Student: What surface does this nanobody cover on its target, a GIY-YIG nuclease family protein from Flavobacteriaceae?

The target is MKTLYILFSQSANQFYTGMTSDLEERLKKHRAGAYKNAFTKKAKDWEVVLKYHCLHTKDARYLEQFIKRMKSKKFISKVINDPEILTSILQNRF

The starting binder is DVQLVESGGGLVQPGGSLRLSCAASGDIILIVVMGWYRQAPGKQRELVATILITGKKNYADSVKGRFTISRDNAKNTVYLQMNSLRPEDTAVYYCNANAVLSGDPLEQYWGQGTLVTVSS

Predicted complex (target, then binder):
Amino acid sequence: MKTLYILFSQSANQFYTGMTSDLEERLKKHRAGAYKNAFTKKAKDWEVVLKYHCLHTKDARYLEQFIKRMKSKKFISKVINDPEILTSILQNRF
Amino acid sequence: DVQLVESGGGLVQPGGSLRLSCAASGDIILIVVMGWYRQAPGKQRELVATILITGKKNYADSVKGRFTISRDNAKNTVYLQMNSLRPEDTAVYYCNANAVLSGDPLEQYWGQGTLVTVSS
């Protein structure tokens, strides 16, 4: 089971998309700066703005890549407002 | 383009209460964070409180237990309920927001400020 997540940092004024099997542990490490070369080291004030649970790792990876390729804050905003968009993307990917 | 309009400032005695409001207008898809900052004469602007789209709140230590932030996402409005006001709360209070617009920019916006004076 994997969680697709989106973070926001007010100080960096940026979103971050990732996936993990343990969101609580991952958030603790992001805030502590434990990921040396990660994008999230830019700030310490990362907050969760979306969680979406996936049964399969491949689904979470597909969504993560989809969101990153879109490079669209408008799309991220629509997903935050309506997470069922992600469900539709998975259902219609074929 | 976003406009933030604050209201609710004024003169109040120590121990009194005020409620600030800030309404955001424009071509907004999402307001990720709304908040309040304040600046006293001769001092740097400081964070008072923020509230995320998820409802998570953060407060400066100096206002915890006295101030309450809330937001109405349907109205794109943030509120600051200020109780047990002290003379050191005297400042211009600025509304702040990080917002995504329909043209896909993510920007930070500021209101013009509303003066709060706490004096006997």

Tutor: With each chain numbered sequentially, it covers target strands bearing Phe8, Asn13, Phe15, Glu47 and Val49, the loop residue Gln10, and a helical stretch from Lys73 to Asn81. All the structures and binding changes here are computed, and none is measured.

Student: What does the binder mutation Ile29→Val do in CDR1?

Tutor: Predicted affinity increases, making this mutant the baseline. The shorter side chain still rests against target Lys74, but contact with Ser77 and a backbone hydrogen bond to Asn81 disappear. Meanwhile, binder Ser102 gains a backbone hydrogen bond to Lys74, and binder Asp104 bonds to Ser72. Perhaps the smaller residue lets CDR3 settle more favorably.

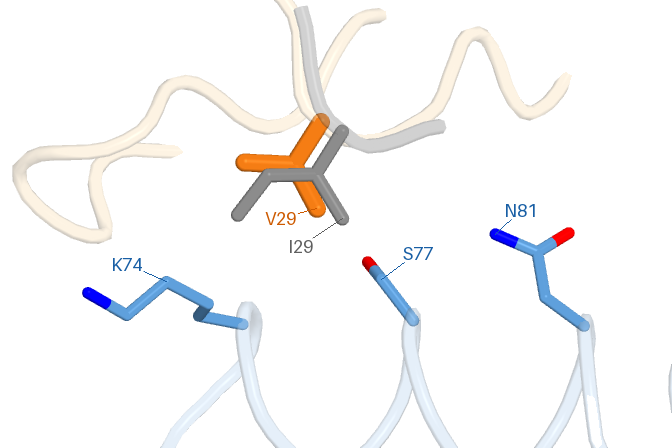
Ile29→Val, with the old side chain gray, the new one orange, and target Lys74, Ser77 and Asn81 blue. Each close-up shows one of several predicted models, with close polar atoms joined by dashes; some don't hold up in repeat predictions, and the text doesn't count them.

Student: How about Val33→Leu/Asn58→Lys/Ser102→Glu/Pro105→Ala?

Tutor: The modelled interface improves, and all four mutations join the baseline. In CDR2, Lys58 forms a salt bridge with target Glu47, where asparagine has no steady contact. In CDR3, Glu102 keeps the backbone bond to target Lys74 and adds a salt bridge to it. Leu33 meets target Phe8 and Gln10 as valine does, while Ala105, like proline, only grazes Lys73. Charge pairing is a plausible explanation, though no mutation is isolated.

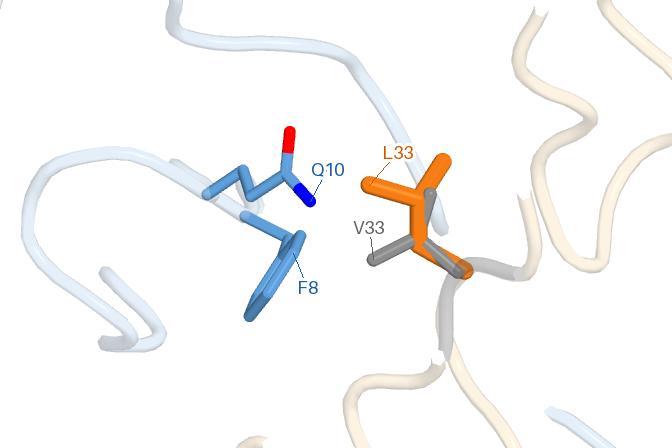
Val33→Leu beside target Phe8 and Gln10.

Student: And Val29→Thr/Lys58→Asn/Asn98→Ser/Val100→Tyr?

Tutor: It ranks far worse, with no reliable binding arrangement to inspect. In the baseline, binder Val100 nestles against target Phe15, Lys73 and Lys74, where tyrosine might be too bulky. The mutant also removes the charge that pairs with target Glu47 and shortens Asn98, which bonds to target Gln10 and Asn13. Any of these could contribute.

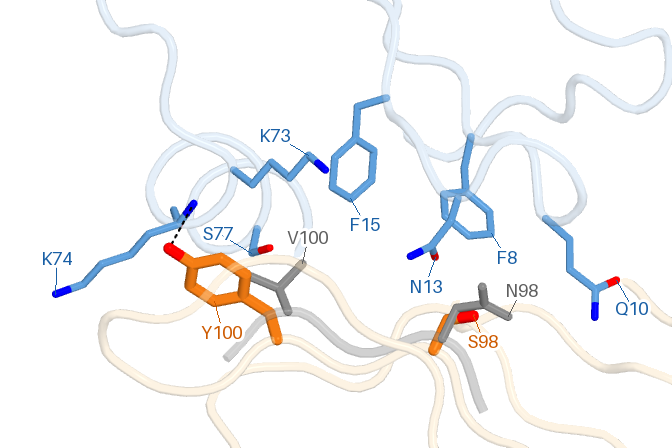
Val100→Tyr and Asn98→Ser near target Phe8, Gln10, Asn13, Phe15 and Lys73.

Student: What happens with Leu30→Glu?

Tutor: Predicted binding is weaker. This CDR1 leucine lies against Ser77 and Ile80 on the target helix. Glutamate keeps Ser77 and hydrogen-bonds to Asn81, but loses Ile80, and binder Lys58 packs less against Glu47. The new bond apparently fails to repay the loss of a nonpolar contact.

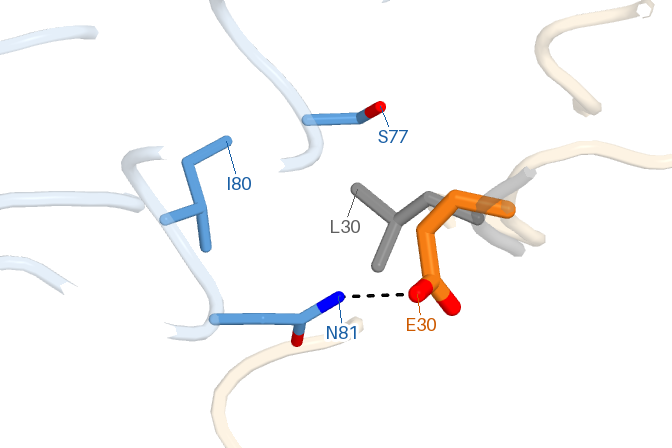
Leu30→Glu beside target Ser77, Ile80 and Asn81.

Student: What about Asn98→Arg in CDR3?

Tutor: Predicted affinity is essentially unchanged, so asparagine stays. Arginine preserves the contact with target Phe8 and the hydrogen bond to Asn13, and now bonds to the backbone of Gln10. Binder Asn96 loses its own bond to Gln10. There seems to be room for a longer polar side chain, without a net benefit.

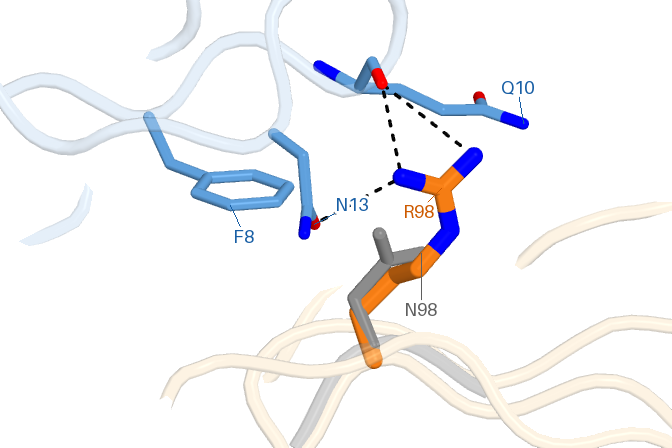
Asn98→Arg beside target Phe8, Gln10 and Asn13.

Student: How does Leu52→Tyr/Ile53→Trp/Val100→Ala/Ala105→Asp fare?

Tutor: The modelled interface deteriorates. Both enlarged CDR2 residues lose target Val49: Tyr52 retains only Glu47, and Trp53 lies against Ile80 and Asn81. Ala100 gives up valine's contacts with Phe15, Lys73 and Lys74, although Asp105 now leans on Lys73. Poorer nonpolar fit in both loops is a reasonable inference, but their effects cannot be separated.

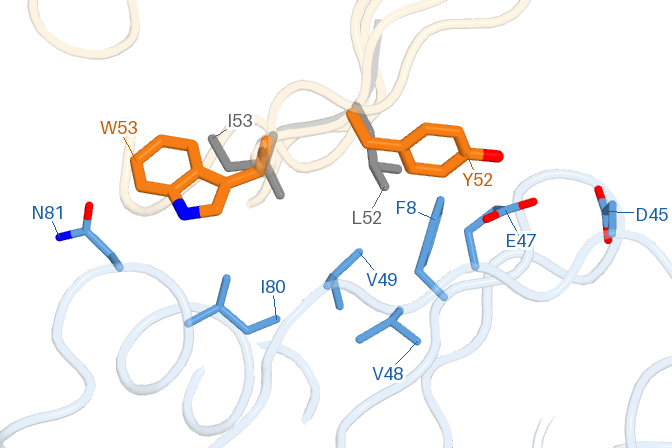
Leu52→Tyr and Ile53→Trp near target Glu47, Val49, Ile80 and Asn81.

Student: What does Gly103→Ser do?

Tutor: It ranks about the same and is not kept. This CDR3 glycine has no lasting contact with the target, and serine merely brushes Lys74. Binder Val29 loses its contact with that lysine, at no evident cost.

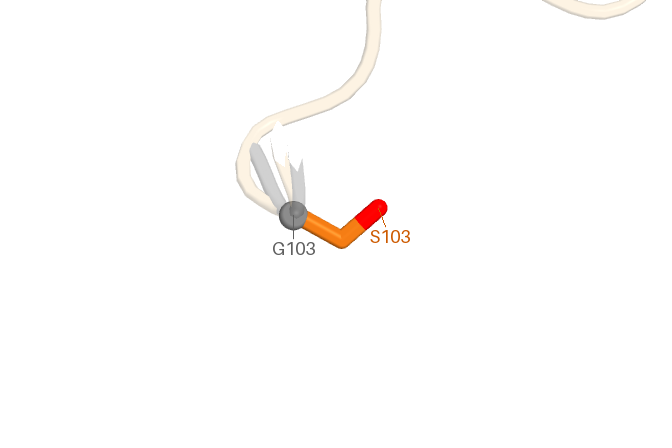
Gly103→Ser, with no target residue near enough to draw.

Student: And Leu33→Arg/Leu52→Tyr/Asp104→Ser/Leu106→Phe?

Tutor: This is predicted to impair binding severely, and the binder's placement becomes uncertain. In the baseline, Asp104 hydrogen-bonds to target Ser72 and the backbone of Lys73 and Lys74, while Leu106 fits among Phe8, Asn13, Gln14, Phe15 and Lys73. Serine may fall short and phenylalanine may crowd its neighbors. Arginine also brings a charge to the position facing Phe8, so there are several suspects.

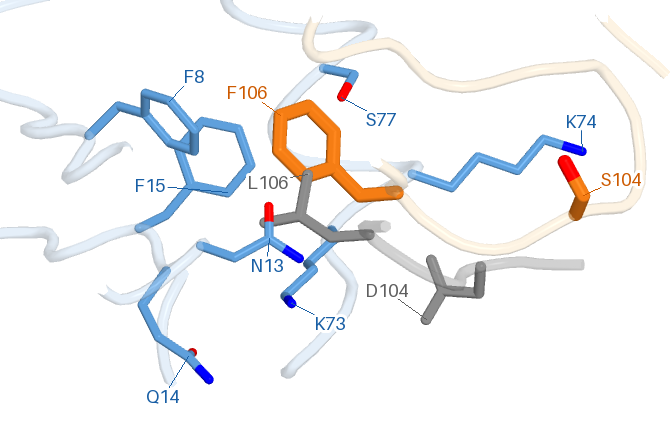
Leu106→Phe and Asp104→Ser near target Phe8, Asn13, Phe15, Lys73 and Lys74.

Student: What comes of Ile53→Val?

Tutor: Predicted binding holds steady, and the baseline keeps isoleucine. Valine reaches the same target residues, Val49 and Ile80, suggesting that either branched nonpolar side chain can cover this patch.

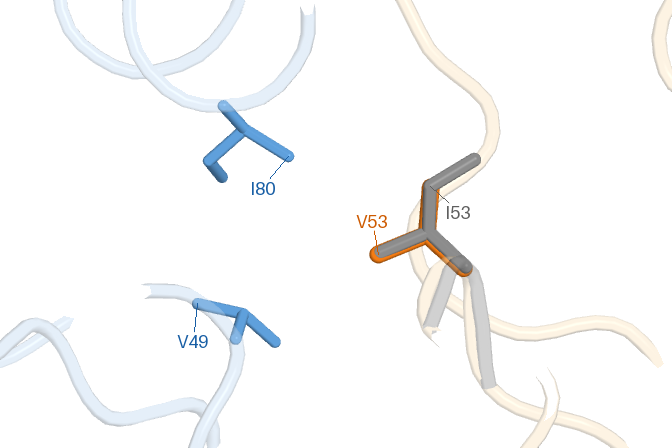
Ile53→Val beside target Val49 and Ile80.

Student: How about Asn96→Lys in CDR3?

Tutor: There is no clear change in predicted affinity, so it is not adopted. Lysine loses asparagine's hydrogen bond to target Gln10, and binder Asn98 loses its bond there too, while binder Gln108 gains contact with Asn13. Those particular bonds to Gln10 appear dispensable.

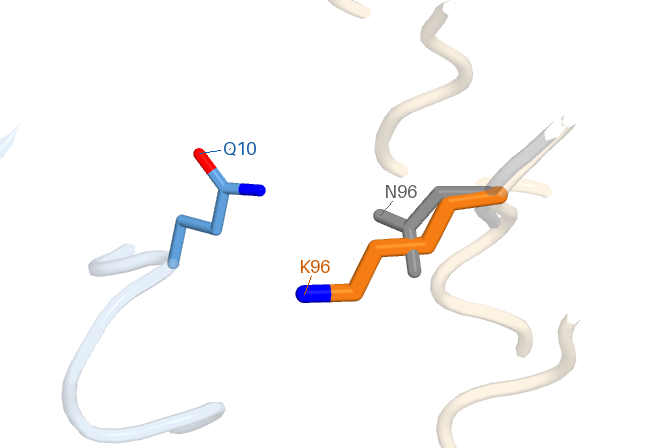
Asn96→Lys beside target Gln10.

Student: And Ile31→Val in CDR1?

Tutor: The ranking hardly moves, and isoleucine remains. Neither side chain consistently touches the target, which probably explains the tolerance. Binder Val29 picks up contact with Ser77 without a noticeable benefit.

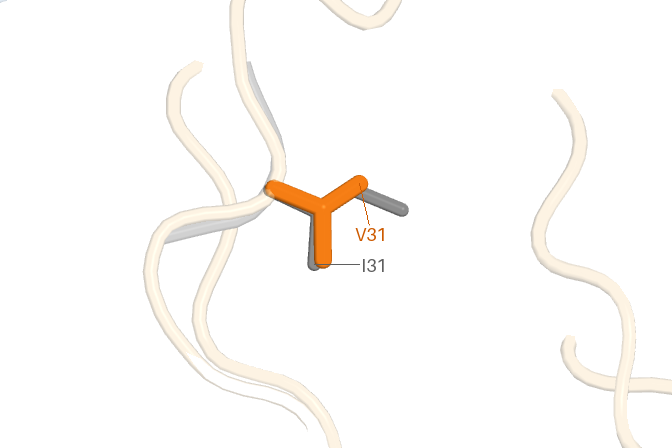
Ile31→Val, with no target residue within drawing range.

Student: What happens with Leu33→Ile/Thr54→Leu/Leu101→Gly/Asp104→Asn?

Tutor: Predicted affinity decreases sharply. Ile33 loses target Phe8. Asn104 keeps the backbone bonds to Lys73 and Lys74, but loses Ser72 and the negative charge beside those lysines. Gly101 gives up only a glancing contact and may loosen CDR3. Leu54 adds target Val48 to threonine's Val49, yet binder Leu52 loses Val49 and binder Tyr37 loses its bond to Gln10. The changes at 33 and 104 are plausible causes, though neither is isolated.

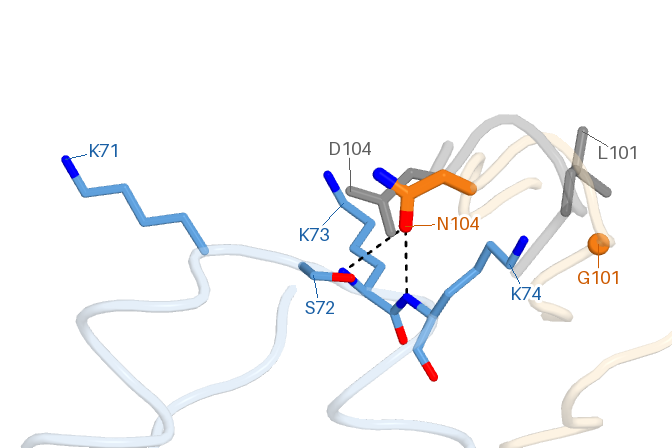
Asp104→Asn and Leu101→Gly near target Lys71, Ser72, Lys73 and Lys74.

Student: What about Ile53→Leu/Asn98→Phe/Asp104→Gly/Gln108→Phe?

Tutor: It ranks much worse, and no trustworthy complex emerges. Glycine removes the side chain that binder Asp104 sets against target Ser72, Lys73 and Lys74, and Phe98 cannot make asparagine's side-chain hydrogen bonds. Leu53 alters the shape facing Val49 and Ile80, while Phe108 replaces a peripheral residue. Every mutant replacing Asp104 does very poorly, but always with other mutations present.

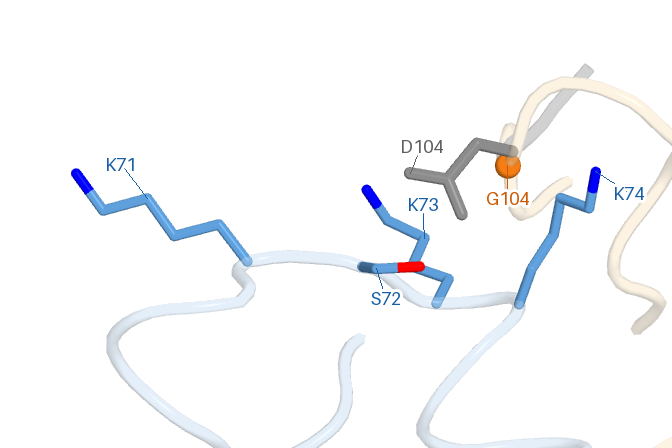
Asp104→Gly laid onto the baseline's pose, near target Ser72, Lys73 and Lys74.

Student: What does Lys57→Ala do in CDR2?

Tutor: Predicted binding is much the same, so lysine is retained. Neither residue has a stable target contact, and binder Leu52 slips away from Val49 without a clear penalty. Unlike its neighbors Lys56 and Lys58, this lysine makes no salt bridge with target Glu47, which may be why it is replaceable.

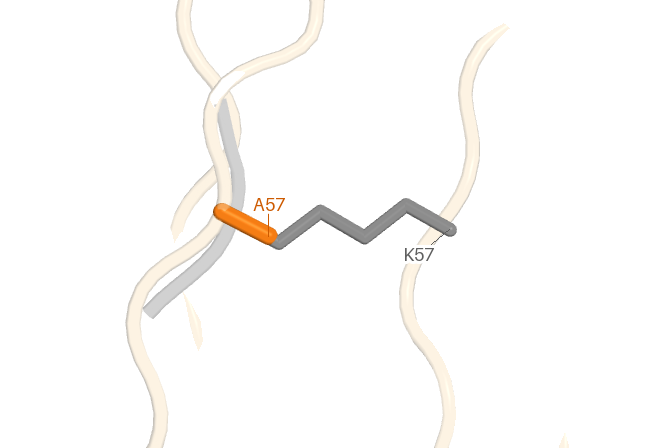
Lys57→Ala, with no target residue close enough to show.

Student: And Leu30→Tyr/Thr54→Ser/Asn98→Asp/Leu101→Phe?

Tutor: Predicted binding is far weaker, and the model cannot place the binder with confidence. Tyrosine may fit poorly where Leu30 meets target Ser77 and Ile80, and serine lacks the methyl group of Thr54, which adjoins Val49. Asp98 puts a negative charge by Phe8 and removes a hydrogen-bond donor, while Phe101 adds bulk near Lys74. These remain conjectures.

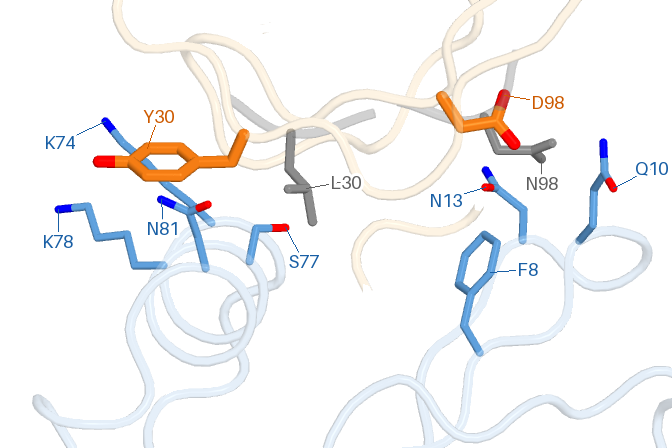
Leu30→Tyr and Asn98→Asp near target Phe8, Gln10, Asn13, Ser77 and Asn81.

Student: How does Val29→Ile/Lys58→Tyr/Asn98→Tyr/Glu102→Met do?

Tutor: The mutant ranks worse. Tyr58 and Met102 lose the salt bridges to target Glu47 and Lys74, respectively. Tyr98 keeps Phe8 and a bond to Gln10, but no longer bonds to Asn13. Ile29 restores its original contacts with Ser77 and Asn81. The decline fits a role for the charge pairs, although reversing the favorable mutation at 29 could also explain it.

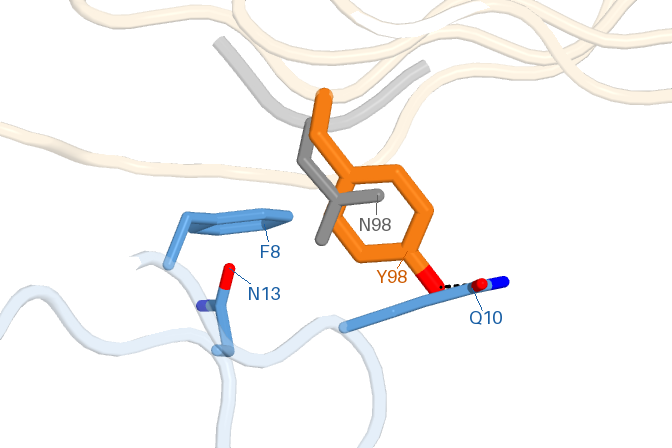
Asn98→Tyr beside target Phe8, Gln10 and Asn13.

Student: What about Asn98→His?

Tutor: Predicted affinity stays level, and the baseline stands. Histidine lies against target Phe8, Gln10 and Asn13 and keeps the hydrogen bond to Asn13, while the bonds from binder positions 96 and 98 to Gln10 vanish. Arginine also preserves the Asn13 bond, so that may be the more useful one.

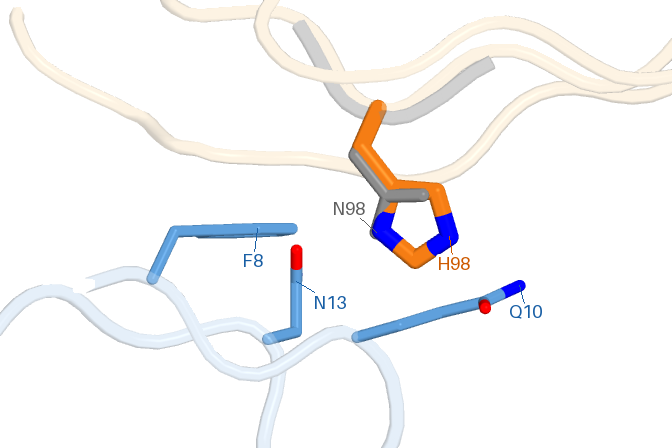
Asn98→His beside target Phe8, Gln10 and Asn13.

Student: Which design comes out best overall?

Tutor: The one carrying Ile29→Val/Val33→Leu/Asn58→Lys/Ser102→Glu/Pro105→Ala. It ranks far better than the start, and its interface is predicted with confidence.

Its sequence is DVQLVESGGGLVQPGGSLRLSCAASGDIVLIVLMGWYRQAPGKQRELVATILITGKKKYADSVKGRFTISRDNAKNTVYLQMNSLRPEDTAVYYCNANAVLEGDALEQYWGQGTLVTVSS

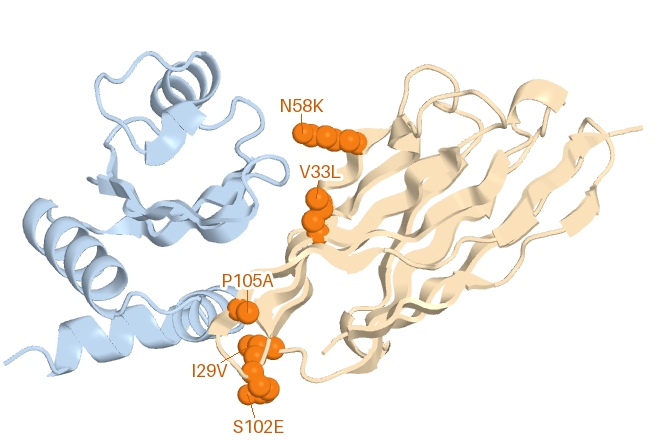
The final complex, with the target pale blue, the binder pale orange, and side chains that differ from the start as orange spheres.

Student: So what does this target want from a binder?

Tutor: The predictions favor moderately sized nonpolar side chains over its hydrophobic patches. Binder Val32, Leu33, Val100 and Leu106 cover target Phe8 and Phe15, while Leu30, Leu52 and isoleucine or valine at 53 cover Val49 and Ile80. At 29, valine is preferred to isoleucine.

Around these, they favor complementary charges: binder Lys56 and Lys58 for target Glu47, Glu102 for Lys74, and Asp104 for hydrogen bonding along Ser72 to Lys74. Position 98 suits a polar residue that bonds to target Asn13, whether asparagine, arginine or histidine. Binder positions 31, 57, 96 and 103 tolerate the substitutions tried.

The clearest thing to avoid is glutamate in place of Leu30. The predictions also discourage replacing Asp104, removing the salt bridges, or putting large aromatics at 30, 52, 53, 100 and 106, though those warnings rest on mutants with several changes at once.